Fitting an antibody to a helical DUF4351 protein

The target, a DUF4351 domain-containing protein from Synechococcus elongatus, or possibly one domain of it: MPYITSIERISREEGRQEGRAEGFQQGEVAVVLRLLNRRLGQLSPAQTAQIQGLALEQVEELSESLLDFESIADLENWFSRQ

The starting binder, an antibody Fv: VH: QVQLVQSGAEVVKPGASVKVSCKASGYTITSHFMHWVRQAPGQGLEWIGSIHIGYDLTNYAQKFQGRATLTVDTSISTAYMELSRLRSDDTAVYYCTRDPSPIPGGLGVWGKGTTVTVSS VL: DIVMTQTPLSLSVTPGQPASISCKSSQSLVESGGGSFLSWYLQKPGQSPQSLIYKASNRASGVPDRFSGSGSGTDFTLKISRVEAEDVGVYYCGQNLQWPLTFGSGTKVEIK

A model of the two together, with the target as the first chain:
């Protein structure tokens, strides 16, 4: 029967922290994409991919900025400043 | 391991409908686009449409608008493509394919294809 | 719609020799955040397509380094530095910048 060493346990803890951060980012991306598609119409596949790849801090900033977006051009301008 | 398992071959008559299934495993079906692409005998690839059920997005090629319907049943991790009012030039192999992970940027994981033959 | 033009439509290659396939798009595939949204696929005989290259130059997982993609904007190239027997099949380029997704007509690669 295998057992977990101290090194394996530490590695599992680091993996869990990374998974939680990815989970928060993924959850916020889903909300942002739903909101953007509702406000601006369906985004392009490239724009969807770009948003999926944003760091958590960028997704949070985008979630606030999108409240003022009126068109796809506003999203494009936002990306150009990142 | 990510897998896309498609339903078996179909022989149908002109005017009928067909519904092809694509069961996803090894990932969460709500997290990626599912694309549908067909290939007529001896021909190239033709995009039918895409669905991202997690973002509530569905897009169709104009040629298929009104005839194709893409859905996902998340409870069984299965995507469906239904094509109505079939005609002989709809004979093709139909593929489901998922975005590459982790960043979408194309067609990454492919099903084996479902042959649909429209014959009178 | 973005039109994708592949050349040549077919080529025969001596094993161990290089091969080069061109793909041109009717408009730029560059998105404002950078990168070109161009992918390459290989369909081996009797198989479904498989991803080779995404975003013009990134090899998909498990793809040998003898495959390389290059280009930006509208002009793209797939190179195979030394063609092997297992590389036989039809190569497609496709754009995923915007809906609808569109593909080139394919390039059949054979061993002579």

HC and LC mark the binder's heavy and light chains, each numbered sequentially rather than by an antibody scheme. Residues without a chain label belong to the target. However plausible they look, the structures and binding effects here are all computed, and none is measured.

The site spans a helix carrying A30, L33, R34 and N37, a loop from Q42 to S44, and a helix running from P45 to G53, with E76 nearby. In the starting model, the heavy chain's CDR-H2 meets the first helix and the loop, with HC Y55 lying against A30, L33, T48 and Q52. The light chain gathers around P45, A46 and Q50. Each mutant is compared with the baseline, meaning the best design up to that point.

According to the prediction, LC V30L makes the binder better at holding the target. Neither valine nor leucine makes a steady target contact from this CDR-L1 position. The differences appear in the other chain, where HC S31 now rests against Q26 and HC P104 against G53. The longer side chain may adjust how the loop sits and so how the whole Fv docks, but no direct contact explains the gain. LC V30L joins the baseline.

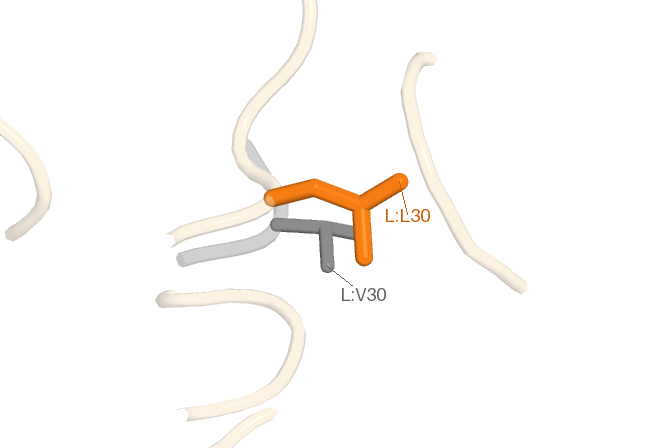
LC V30L, with no target residue near enough to draw; close-ups show the old side chain in gray, the new one in orange and target residues in blue. Here and below, any dashes link polar atoms that lie close in one sampled model; the description keeps to bonds found in a majority of the models.

With LC G34R, the complex is likely far looser than with the baseline. The original glycine, also in CDR-L1, only grazes Q50, and the arginine mutant cannot be placed on the target with confidence, so it has no contacts to read. Glycine takes little room and permits backbone angles that other residues find costly. A long, charged side chain could upset either the fit or the loop's shape.

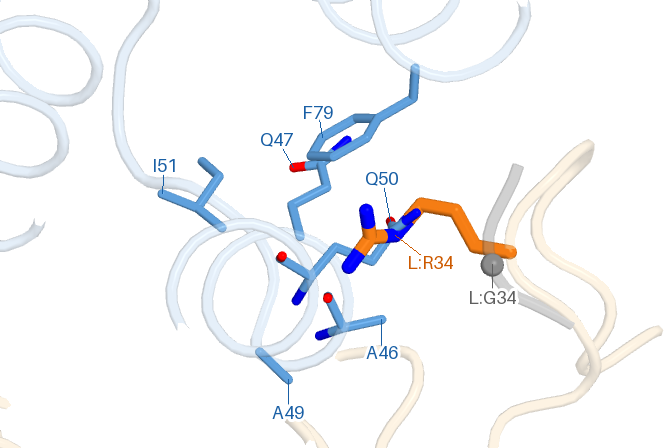
LC G34R laid onto the earlier design's pose, with target A46, Q47, A49, Q50, I51 and F79.

For HC Y55E + LC L97I, the computed call on binding is strongly unfavorable. In the baseline, HC Y55 lies against L33, R34, N37 and T48 and hydrogen bonds to T48, while LC L97 in CDR-L3 makes a backbone-to-backbone hydrogen bond with A46. The mutant has no reliable pose. Glutamate might pair with R34, but it would also put a charge beside the greasy L33, and isoleucine's branching could strain CDR-L3. Either substitution, or both, may be responsible.

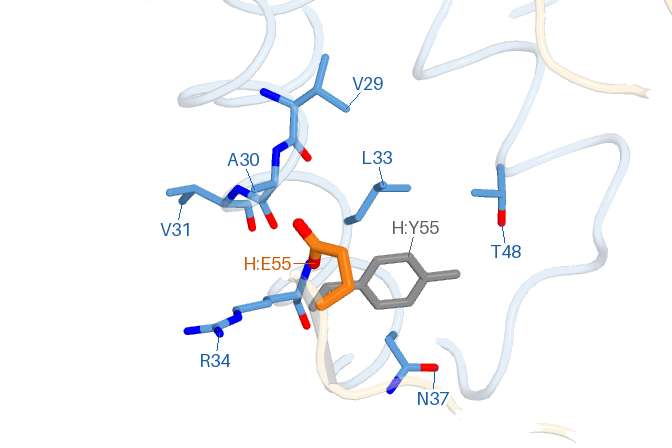
HC Y55E laid onto the earlier design's pose, with target V29, A30, V31, L33, R34, N37 and T48.

HC L57R is expected to weaken binding greatly. The CDR-H2 leucine sits against Q42 in the target's loop, and with arginine in its place the model finds no trustworthy arrangement of the complex. One possible reason is that this stretch of the target already carries positive charge, including R34, and suits a compact, neutral side chain better.

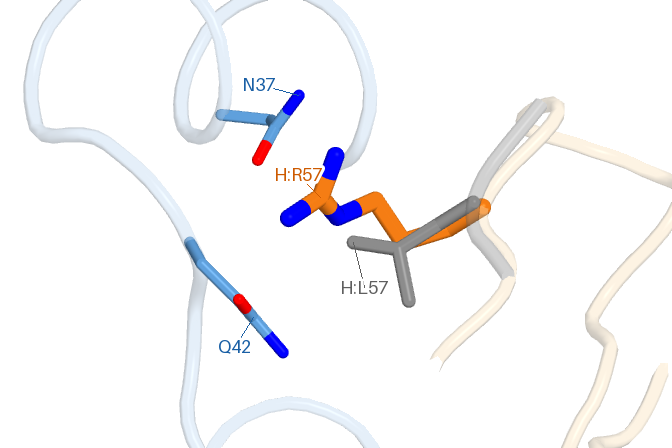
HC L57R, with target N37 and Q42.

Carrying LC G34D, the binder is predicted to be badly impaired relative to the baseline. Aspartate does settle against Q50, which glycine hardly reaches. Across the interface, however, HC Y55 moves off R34 and N37 toward V29, A30 and Q52, and HC S31 leaves Q26. A new local contact can evidently accompany a poorer overall fit. Since both a positive and a negative residue fare badly at LC 34, the sign of the charge is unlikely to be the issue.

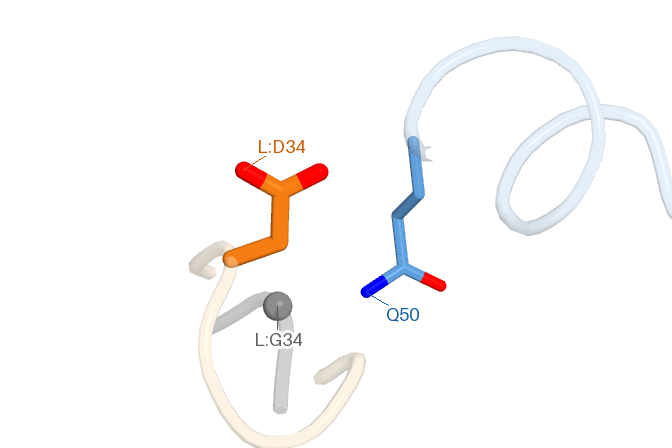
LC G34D beside target Q50.

Predicted binding after LC F37N is much weaker. The phenylalanine in CDR-L1 covers A46, near the start of the second helix, whereas asparagine only brushes it. HC Y55 again gives up R34 and N37, this time for A30 and a hydrogen bond to Q52, and HC S31 loses Q26. An exposed alanine offers a small nonpolar surface, which a broad ring probably buries better than a short amide can.

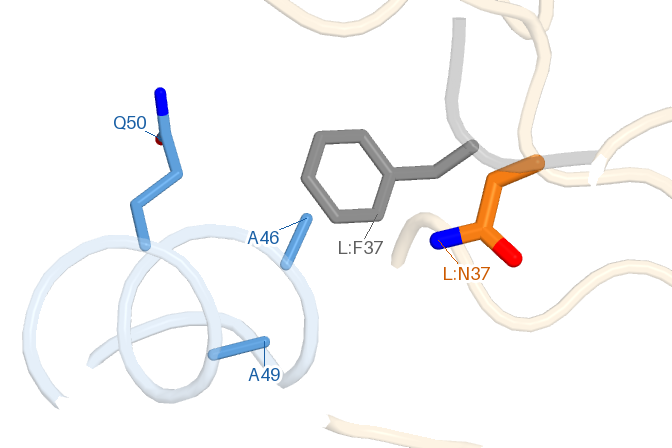
LC F37N, with target A46, A49 and Q50.

The prediction has HC Y55L holding the target better than the baseline does. Leucine keeps the packing against L33 and R34 but gives up tyrosine's contacts with N37 and T48, including the hydrogen bond. Elsewhere, LC E31 gains a hydrogen bond to Q47 and LC F37 extends onto Q50, while HC S31 leaves Q26 and LC W99 loses its bond to the L43 backbone. Leucine is a natural partner for L33 and the hydrocarbon stem of R34, and its smaller size may let the light chain seat more comfortably. HC Y55L is carried forward.

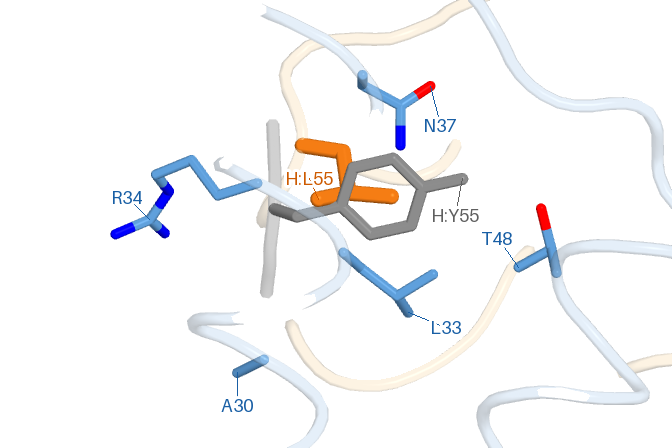
HC Y55L, with target A30, L33, R34, N37 and T48.

The complex bearing LC E31Q + LC N96D is likely tighter than the baseline complex. LC E31 packs against A46 and hydrogen bonds to Q47, but its negative charge lies close to that of E76. Glutamine has nearly the same shape, carries no charge and can donate hydrogen bonds. It keeps A46, adds packing against Q50, and trades the Q47 bond for bonds to Q50 and E76. At LC 96, asparagine and aspartate make the same backbone hydrogen bond with A46. Relief of charge repulsion is an appealing explanation, though neither substitution is tested alone. Both enter the baseline.

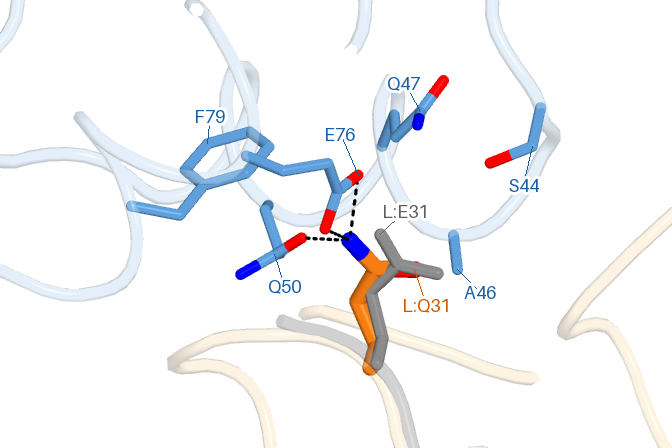
LC E31Q, with target S44, A46, Q47, Q50, E76 and F79.

HC H32Y + LC L97Y receives an unfavorable call for predicted binding. HC H32 in CDR-H1 skims Q52, and its replacement has no steady contact. LC L97, by now only lightly touching S44, P45 and A46, becomes a tyrosine that packs against A46 and bonds to its backbone. HC L55 shifts from R34 to A30, HC L57 loses Q42 and HC S101 loses Q52, although HC I103 reaches G53 and LC F37 reaches A49. The added bulk may tip the heavy chain out of position, but the two effects cannot be separated.

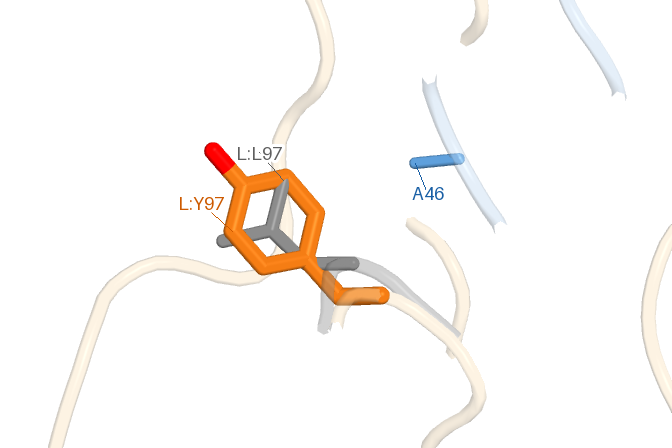
LC L97Y beside target A46.

LC G34V is modelled as weakening binding by a large margin. Like aspartate, valine packs against Q50, and again the heavy chain rearranges. HC F33 loses T48, HC L55 trades R34 for A30, and HC L57 trades Q42 for N37, while LC F37 picks up A49. Positive, negative and nonpolar replacements have now all done poorly here, which suggests that the position needs glycine's small size or backbone freedom.

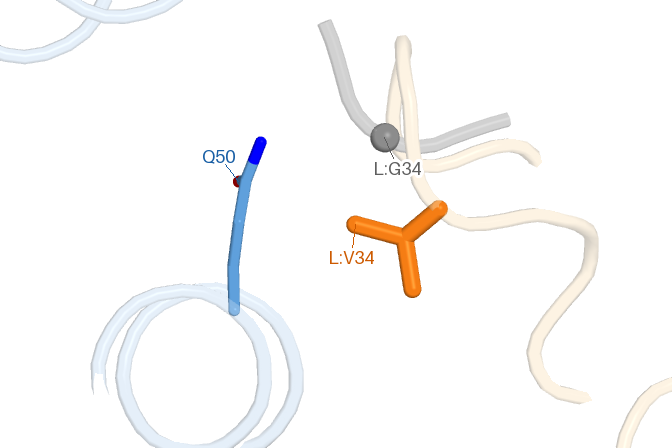
LC G34V beside target Q50.

With LC F37G, the binder's expected grip is impaired compared with the baseline. Removing the ring removes its packing against A46 and Q50, and glycine makes no lasting contact. LC Q31 also loses A46 and its hydrogen bond to E76, and HC S101 comes off Q52. New contacts from HC F33 and HC H35 to P45, and from HC L57 to N37, do not appear to compensate. As with asparagine, the likely cost is leaving this face of the helix without its cover.

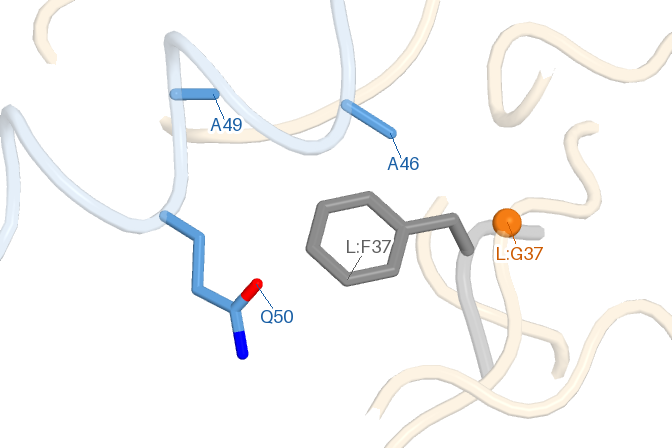
LC F37G, with target A46, A49 and Q50.

After HC D99N + LC S32G, computed binding is weaker. HC 99, in CDR-H3, goes from a glancing contact with Q52 to an equally faint one with A49. The change at LC 32 is easier to read. Serine packs against E76 and hydrogen bonds to its backbone, and glycine does neither, keeping only the backbone bond to Q50. The LC Q31 bond to E76 and the HC S101 contact with Q52 also disappear. Losing the hold on E76 could account for the result, but the heavy chain substitution may contribute too.

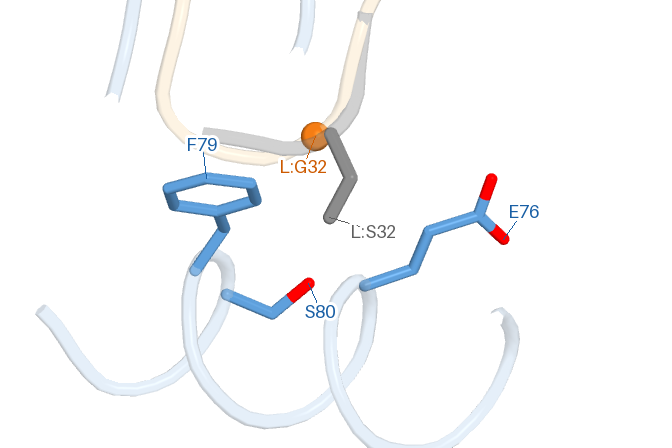
LC S32G, with target E76, F79 and S80.

By the prediction, HC L55N leaves the binder far worse at holding the target. Asparagine still lies against R34, and it adds a hydrogen bond to the A30 backbone and another from its own backbone to R34, but it loses leucine's packing against L33. HC H52 moves in on L33 and bonds to Q52, HC L57 slides from Q42 to N37, and both the HC S101 contact with Q52 and the LC Q31 bond to E76 are lost. The two residues are similar in size, so the comparison points to a need for nonpolar surface that extra hydrogen bonds do not meet.

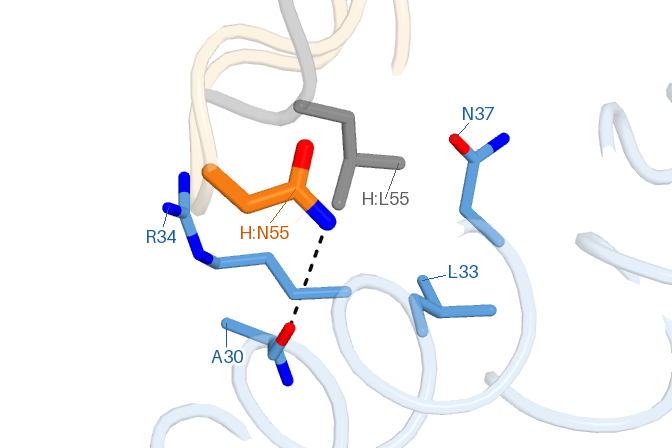
HC L55N, with target A30, L33, R34 and N37.

The complex with HC D99S is likely much looser than the baseline's. Aspartate scarcely meets Q52 and serine has no steady contact, so direct contacts explain little. HC S101 loses Q52 and LC S32 stops packing against E76, while LC L97 regains its backbone bond with A46. The aspartate may help shape CDR-H3, an inference consistent with HC S101 also leaving Q52 in the mutant containing HC D99N.

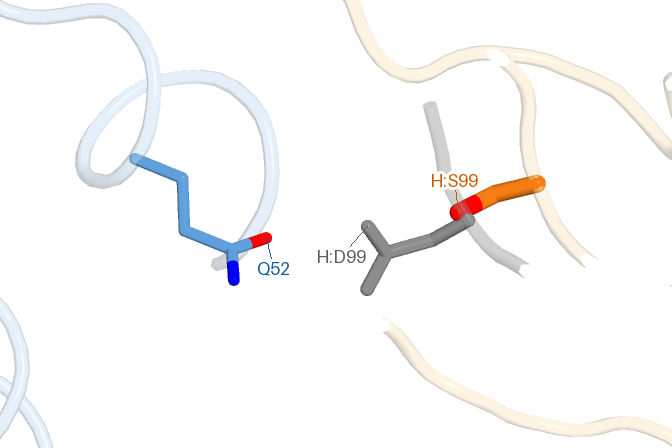
HC D99S beside target Q52.

The predicted verdict on HC L55R + LC F37Y is strongly unfavorable. The pair alters both the leucine against L33 and R34 and the ring against A46 and Q50, and no dependable pose emerges. Arginine would bring positive charge up to R34, and tyrosine's hydroxyl might crowd the second helix. With no separate test, this does not show whether tyrosine alone is tolerated at LC 37.

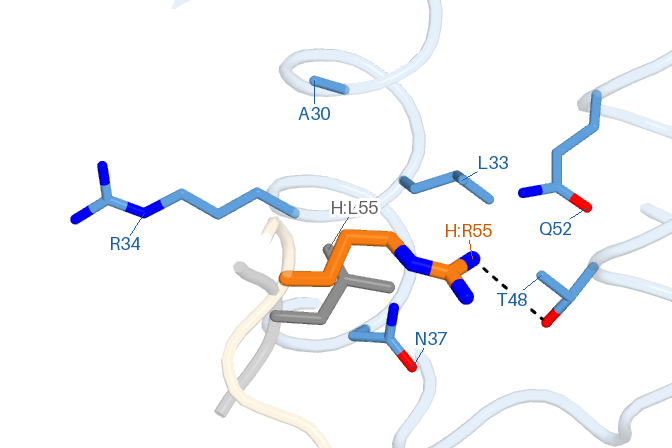
HC L55R, with target A30, L33, R34, N37, T48 and Q52.

The best design overall carries HC Y55L + LC V30L + LC E31Q + LC N96D. It is predicted to bind far better than the starting antibody, and its interface is modelled with confidence.

Its sequence: VH: QVQLVQSGAEVVKPGASVKVSCKASGYTITSHFMHWVRQAPGQGLEWIGSIHIGLDLTNYAQKFQGRATLTVDTSISTAYMELSRLRSDDTAVYYCTRDPSPIPGGLGVWGKGTTVTVSS VL: DIVMTQTPLSLSVTPGQPASISCKSSQSLLQSGGGSFLSWYLQKPGQSPQSLIYKASNRASGVPDRFSGSGSGTDFTLKISRVEAEDVGVYYCGQDLQWPLTFGSGTKVEIK

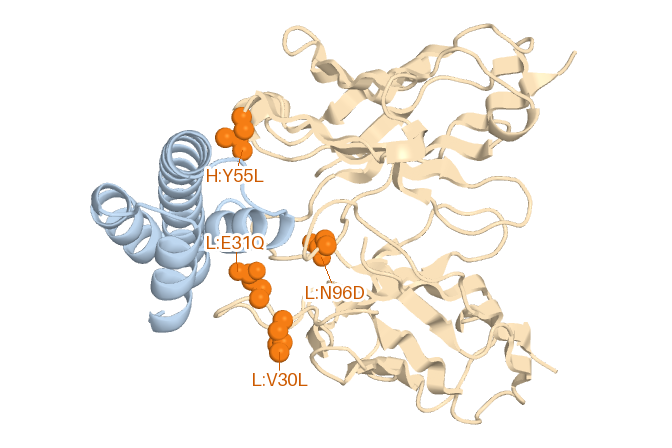
The whole final complex, with the target in pale blue, the binder in pale orange and the side chains that differ from the start as orange spheres.

On the heavy chain, the predictions favor a medium-sized nonpolar residue at HC 55 against L33 and R34, where leucine does better than tyrosine or asparagine. They also favor keeping HC L57 against Q42. Around these, HC G54 bonds to R34 through its backbone, HC N59 bonds to Q42, HC F33 covers T48, and HC S31 and HC S101 meet Q52.

On the light chain, they favor phenylalanine at LC 37 over A46 and Q50, with LC W99 and LC L101 against P45 and the LC 96 backbone bonded to A46. Near Q50 and E76, the preferred design uses neutral hydrogen-bonding residues, LC Q31 and LC S32, though the evidence for each comes from paired substitutions. Leucine at LC 30, glycine at LC 34 and aspartate at HC 99 are favored despite having little or no contact with the target.

The predictions argue against adding a side chain at LC 34, shrinking LC 37, putting asparagine at HC 55 or putting arginine at HC 57. More tentatively, they also discourage any charge at HC 55 and an acidic side chain facing E76.